Researcher: The target is a phosphopantetheine-binding protein from Alphaproteobacteria.

Target sequence: MSAVTADDVRAVLAEFLNATHGDGAYSPADLADDCDLLLSGMIDSLGMLSLVETLQQRFGEELDFEELDPEDMTVVGPLASFVVERVAG

Starting nanobody, numbered sequentially: EVQLLESGGGLVQPGGSLRLSCAASGRTPNIYVEAWFRQAPGKERELVSEIKRNDKTKYADSVKGRFTISRDNSKNTLYLQMNSLKPEDTAVYYCNALTLVGGQLVLYWGQGTLVTVSS

This is the structural model for those sequences.
């Protein structure tokens, strides 16, 4: 069993997007570090809340998003790094 | 607690303009995203526009070039300027705010304001 990586988080993000949109179009490779999930139109404010709940269910309820810069919350790279750091730590 | 109250809806003829306001009470400094959604009769609620804390914006294709989202943080108010209105813009318009309260994300919704575009 390997430690949780940023790519593991990207896989969950892609899974979430595919379930939300119902068309199966997203892969982890589509989610570059600088991708803004909100501004790209992949999610909206309601989707962002659901995504965070999904991340908490998969990686831990103790994730405290007050520790994450608000501008980074919707951006794949910083979001994935945040999750990895909190799970490892 | 944050409460959101929309105003500015009404009846307007095609080609007209309206400005919607969304006043927030109990504003928090940790608002991440503010948005306008709309729901037409018999249809699902759809995103109209979003604005991030860093002022970057997103618009639905159907409203680009006609609608402008903005906010005035000194008044805790989100705005939607709607120009060149069409009958298909008829809907109840809702604002929302994605915020952080006590270490948890909370999404607040307004109660909605009706916009009717009809000759």
């Amino acid at each position: 069993m390997s430690a949780v990586t940023a790519d593991d988080v990207r896989a969950v993000l892609a899974e979430f997007l595919n379930a939300t949109h119902g068309d199966g179009a997203y892969s982890p490779a589509d989610l570059a570090d600088d991708c803004d999930l909100l501004l790209s139109g992949m999610i909206d404010s309601l989707g962002m809340l659901s995504l965070v709940e999904t991340l908490q269910q998969r990686f831990g309820e103790e994730l405290d998003f007050e520790e994450l810069d608000p501008e980074d919350m919707t951006v794949v790279g910083p979001l994935a790094s945040f999750v990895v750091e909190r799970v490892a730590g | 607690e944050v409460q959101l109250l929309e105003s500015g809806g009404g009846l307007v003829q095609p080609g007209g303009s309206l400005r919607l306001s969304c006043a927030a009470s109990g504003r928090t400094p940790n608002i991440y995203v503010e948005a306008w959604f709309r729901q037409a009769p018999g249809k699902e609620r759809e995103l109209v526009s979003e604005i991030k804390r860093n002022d970057k914006t997103k618009y639905a294709d159907s409203v680009k070039g006609r609608f402008t989202i903005s906010r005035d943080n000194s008044k805790n108010t989100l705005y939607l300027q709607m120009n060149s209105l069409k009958p298909e813009d008829t809907a109840v318009y809702y604002c929302n705010a994605l915020t952080l309260v006590g270490g948890q994300l909370v999404l607040y919704w307004g109660q909605g304001t009706l916009v009717t575009v009809s000759s």

Modeller: Every structure and binding outcome here comes from computation, not from experiment.

Researcher: What does K52F/K58N/L100V do to the nanobody?

Modeller: It is predicted to impair binding, so the starting design remains our template. There, binder K52 forms a salt bridge with target D36 and hydrogen bonds with T74 and the E71 backbone. Phenylalanine can do neither, which may explain the loss, but the candidate cannot be placed reliably and all three changes are suspects.

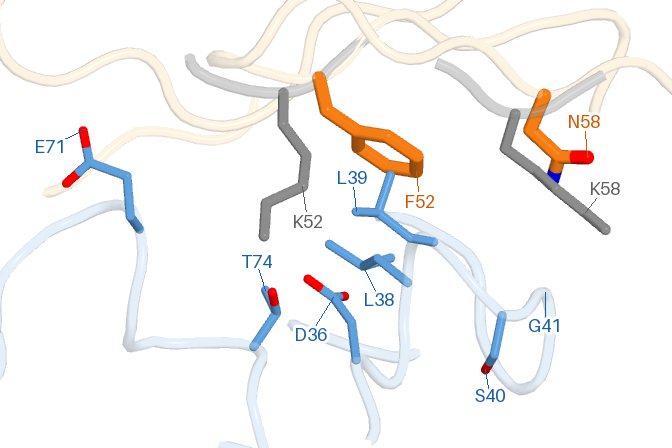
Binder changes K52F/K58N, with old side chains gray and new ones orange, near target D36, L39, E71 and T74 in blue. Each close-up shows one of several predicted models, with close polar atoms joined by dashes; a bond that most other predictions lack is treated as absent in the text.

Researcher: And Y32I/L100V?

Modeller: Computed binding goes up sharply, making this the template. Binder I32 keeps tyrosine's contact with target M73 but loses P70, while V100, like leucine, rests against target F65 and E66. Target F65 also gains a backbone-to-backbone hydrogen bond with binder G103 and packing from L105. The shorter valine may let CDR3 settle closer, though neither change is isolated.

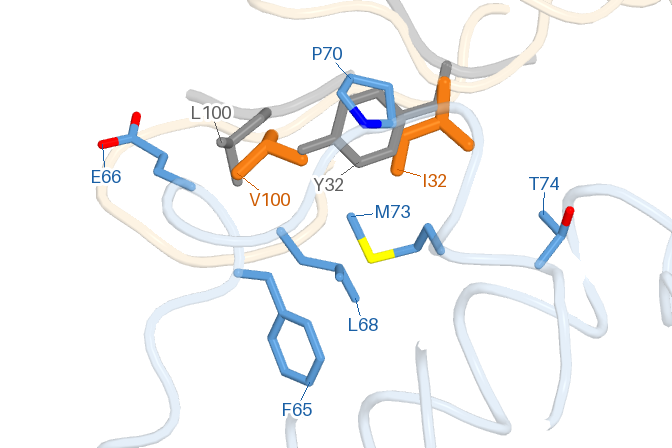
Y32I/L100V beside target F65, E66, P70 and M73.

Researcher: How does K52F/N54S fare?

Modeller: It is strongly disfavored by the calculation. Binder F52 still touches target L38 and L39, but lysine's salt bridge and hydrogen bonds disappear. Binder S54 also loses asparagine's contact with target E71. Nonpolar packing alone seems insufficient here.

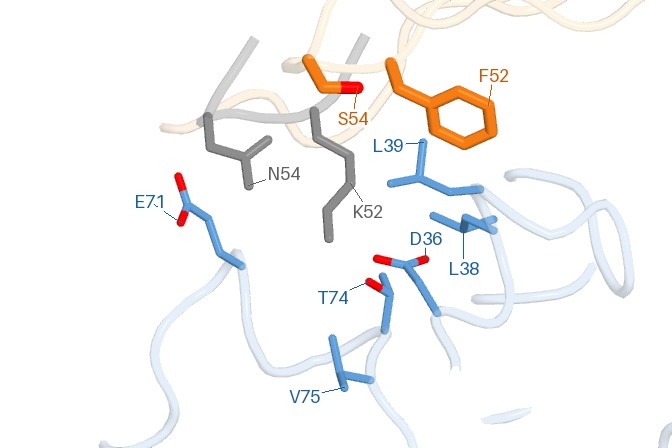
K52F/N54S with target D36, L38, L39, E71 and T74.

Researcher: What about K52N/N96L/G103Y?

Modeller: It badly underperforms in silico, with no dependable binding geometry. All three replaced residues make hydrogen bonds in the template, including binder N96 to target S45 and G103 to target F65. Asparagine lacks lysine's charge, leucine's side chain cannot hydrogen-bond, and tyrosine may distort a backbone shape that glycine allows.

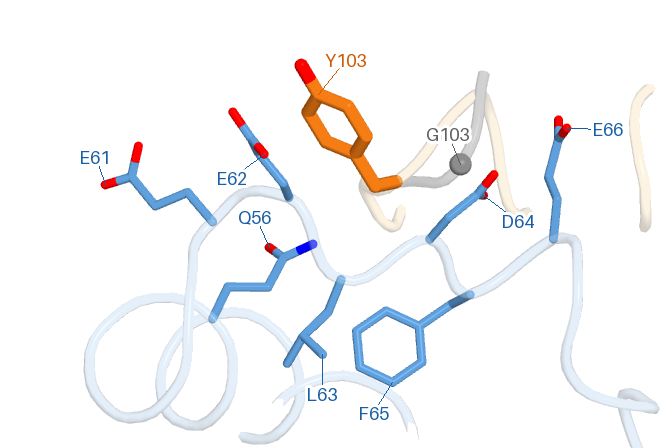
G103Y near target E62, D64 and F65.

Researcher: What happens with I32Y/K52L?

Modeller: It is expected to reduce affinity greatly. Binder Y32 regains target P70, but L52 retains only the packing against target L38 and L39. Other contacts go too, including binder V100 with target E66. As with phenylalanine, losing lysine's polar bonds is a plausible cause.

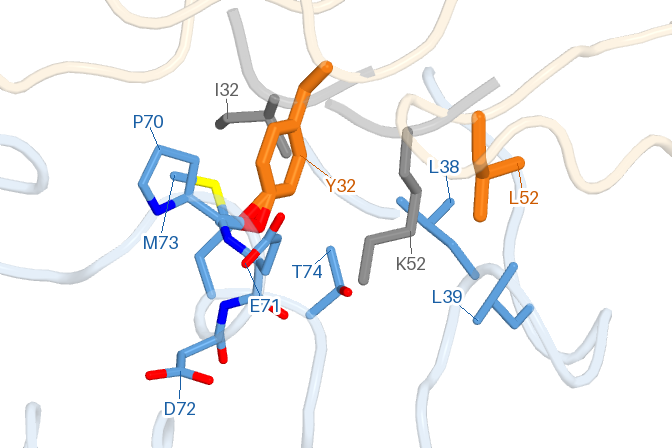
I32Y/K52L alongside target L38, L39, P70 and M73.

Researcher: And E50F/V100I/L105F?

Modeller: Computed binding goes down steeply, and the candidate's placement is uncertain. In the template, binder E50 hydrogen-bonds to the target S45 backbone, and binder L105 fits against target L49, V52 and F65. The larger replacements might crowd the interface.

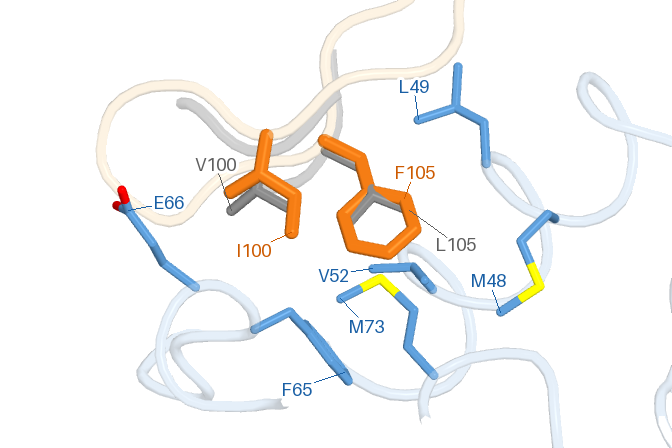
V100I/L105F with target L49, V52, F65 and E66.

Researcher: How does N54D/L98I compare?

Modeller: It is disfavored by the calculation. Binder D54 still touches target E71, perhaps uncomfortably, since both are negative. Binder I98 keeps target S45 but loses M48, so branching nearer the backbone may fit poorly. Elsewhere, binder I32 and L105 gain contacts, while L107 loses target L49.

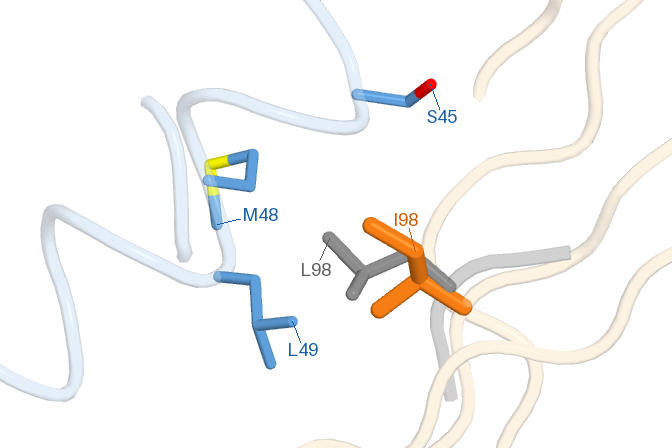
L98I beside target S45, M48 and L49.

Researcher: What comes of V33L/A35F/T57S?

Modeller: It is predicted to impair binding severely. In the template, binder V33 lies against target L38, A35 has no persistent contact, and T57 only grazes target L39. Extra bulk at 33 and 35 could disturb the binding face, but there is no trustworthy complex to confirm that.

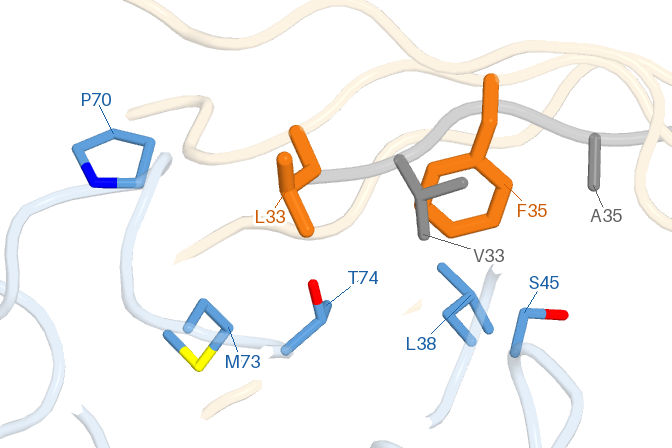
V33L/A35F near target L38, S45 and M73.

Researcher: And R53N/N96L/V100E?

Modeller: This candidate underperforms in silico by a wide margin, and its contacts are unresolved. Binder R53 normally meets target P70, and N96L again removes the side chain that bonds to target S45. Binder E100 would put a negative charge beside target F65 and E66, probably a poor match for a hydrophobic ring and another acid.

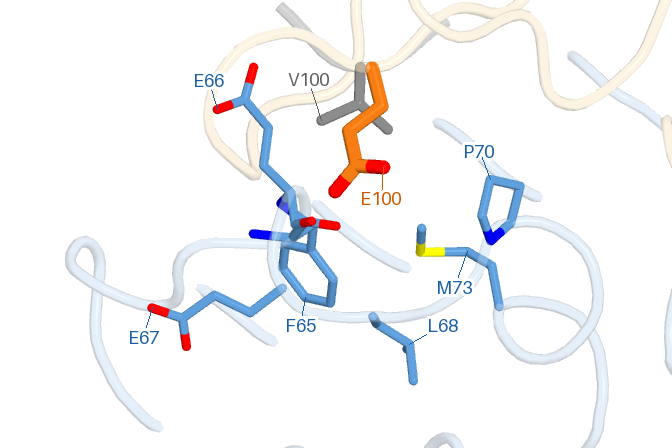
V100E laid onto the template's pose, near target F65 and E66.

Researcher: What does K52R/G103A/L107Y give?

Modeller: It is expected to reduce affinity substantially, and no clear bound arrangement emerges. Arginine keeps the charge but may not reproduce lysine's hydrogen-bond geometry. Alanine could restrict the loop at binder position 103, and tyrosine may not fit where binder L107 meets target L46 and L49.

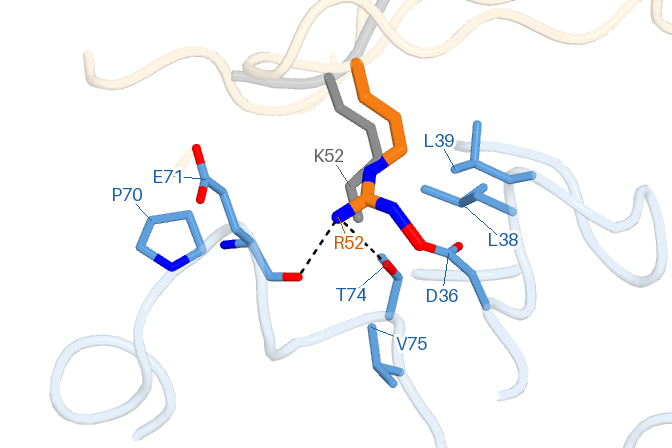
K52R among target D36, L38, L39, E71 and T74.

Researcher: How about I32S/R53Y/L107W?

Modeller: The calculation strongly disfavors it. In the template, binder I32 and R53 cover target M73 and P70. Serine offers less nonpolar surface, while tryptophan at 107 needs more room. Without a reliable model of the complex, these explanations are tentative.

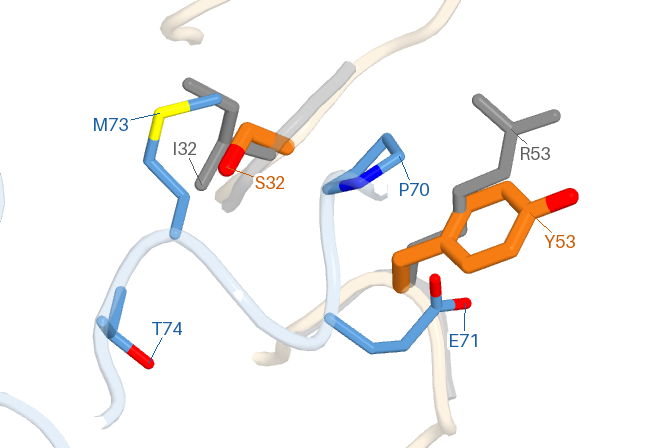
I32S/R53Y laid onto the template's pose, beside target P70 and M73.

Researcher: And V33F/K52R/N54T?

Modeller: Computed binding goes far down, leaving the orientation in doubt. Binder V33 and K52 both touch target L38 in the template, so enlarging both may overcrowd that spot. Threonine might also disturb the contact between binder position 54 and target E71.

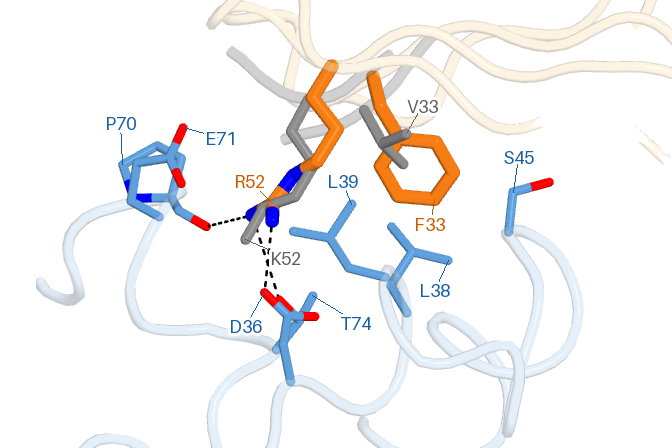
V33F/K52R with target D36, L38, E71 and T74.

Researcher: What is the effect of E34M/Q104R?

Modeller: Predicted binding is essentially unchanged, so the template stays. Neither glutamate nor methionine at binder position 34 engages the target consistently. Binder Q104 brushes target Q56 and E61, and R104 only brushes Q56. Such marginal contacts fit a neutral result.

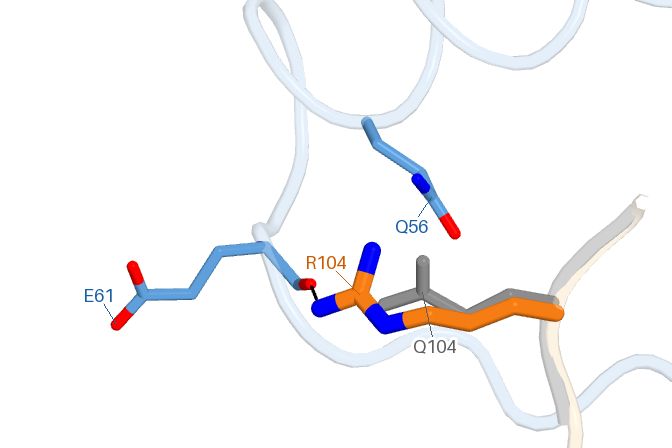
Q104R near target Q56 and E61.

Researcher: And E50D/K58N/Q104R?

Modeller: It is expected to enhance affinity and becomes the template. This time binder R104 forms a salt bridge with target E62. The shorter binder D50 gives up the hydrogen bond to target S45 but also withdraws from D44, possibly easing repulsion between acids. Binder N58 keeps target L39 and loses G41. Meanwhile, target E71 gains a salt bridge with binder K52 and a backbone hydrogen bond with R53. No single change can take the credit.

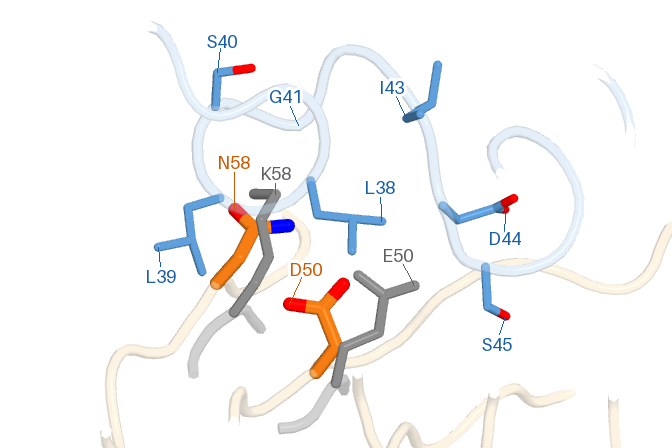
E50D/K58N beside target L38, L39, G41, D44 and S45.

Researcher: Where does N58S/L98H/L107Y land?

Modeller: It is predicted to impair binding heavily, with no convincing fit to the target. In the template, binder L98 touches target S45 and M48, and L107 touches target S45 and L46. More polar, rigid rings may suit this helix less than leucines do, though N58S could also matter near target L39.

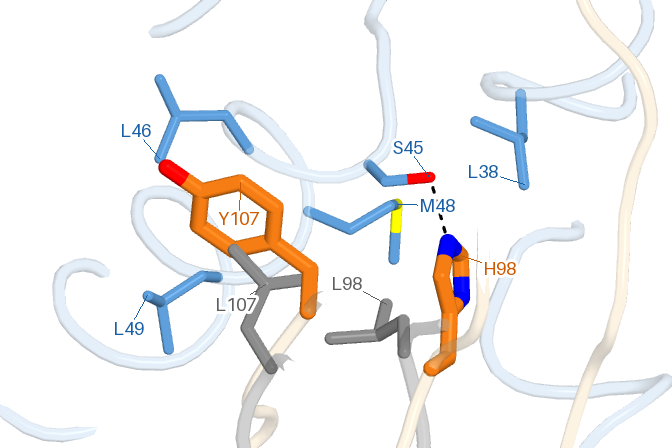
L98H/L107Y with target S45, L46, M48 and L49.

Researcher: What about P29S/I32Y/T99A?

Modeller: It outperforms the template in silico and replaces it. Binder Y32 spans target P70 and M73, where isoleucine reaches only M73. Binder D50 and K52 regain packing against target L38, although the newly gained bonds to E71 disappear. Positions 29 and 99 make no lasting target contact before or after, so contacts cannot explain any contribution of theirs. Tyrosine is evidently acceptable at 32, which hints that L100V drives the earlier gain and K52L the earlier loss.

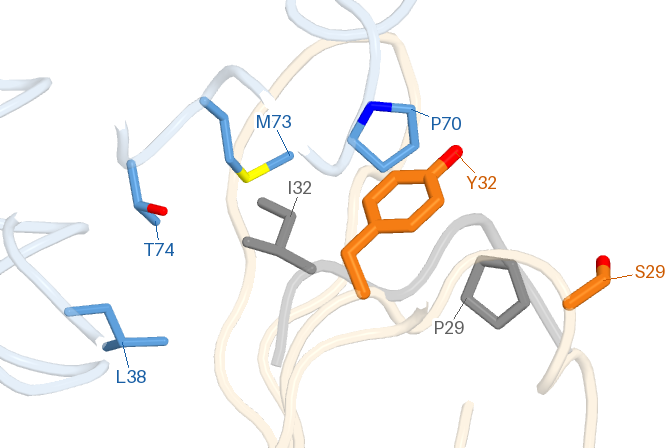
P29S/I32Y with target L38, P70, M73 and T74.

Researcher: Which design is best overall?

Modeller: That one, with predicted binding far above the start. It carries P29S/E50D/K58N/T99A/L100V/Q104R, with position 32 back to tyrosine.

Its sequence is: EVQLLESGGGLVQPGGSLRLSCAASGRTSNIYVEAWFRQAPGKERELVSDIKRNDKTNYADSVKGRFTISRDNSKNTLYLQMNSLKPEDTAVYYCNALAVVGGRLVLYWGQGTLVTVSS

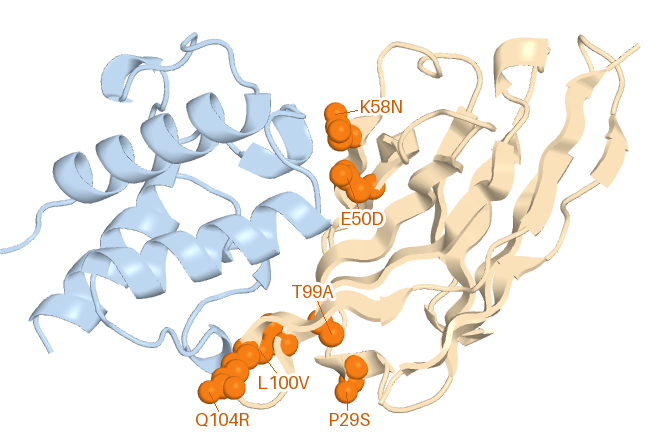
The whole complex, with the target pale blue, the binder pale orange and side chains that differ from the start as orange spheres.

Researcher: What does this target want from a binder?

Modeller: The predictions favor lysine at binder position 52, bonding to target D36, E71 and T74. Every candidate replacing it does worse, even with arginine, though always alongside other changes.

They also favor moderately sized aliphatic residues in CDR3: binder L98, V100, L105 and L107 cover target L46, M48, L49, V52 and F65. Binder N96 supplies a hydrogen bond to target S45, and G103 a backbone bond to target F65. In CDR1, Y32 covers target P70 and M73, while compact V33 meets target L38. Around the target's acids, the preferred combination has binder R104 reaching target E62, a short D50 clear of target D44, and N58 against target L39.

Candidates tend to be disfavored when they introduce rings at binder positions 33, 50, 98, 103, 105 or 107, put leucine at 96, or place acids beside target E66 or E71. Since these changes all come in groups, each warning is an inference.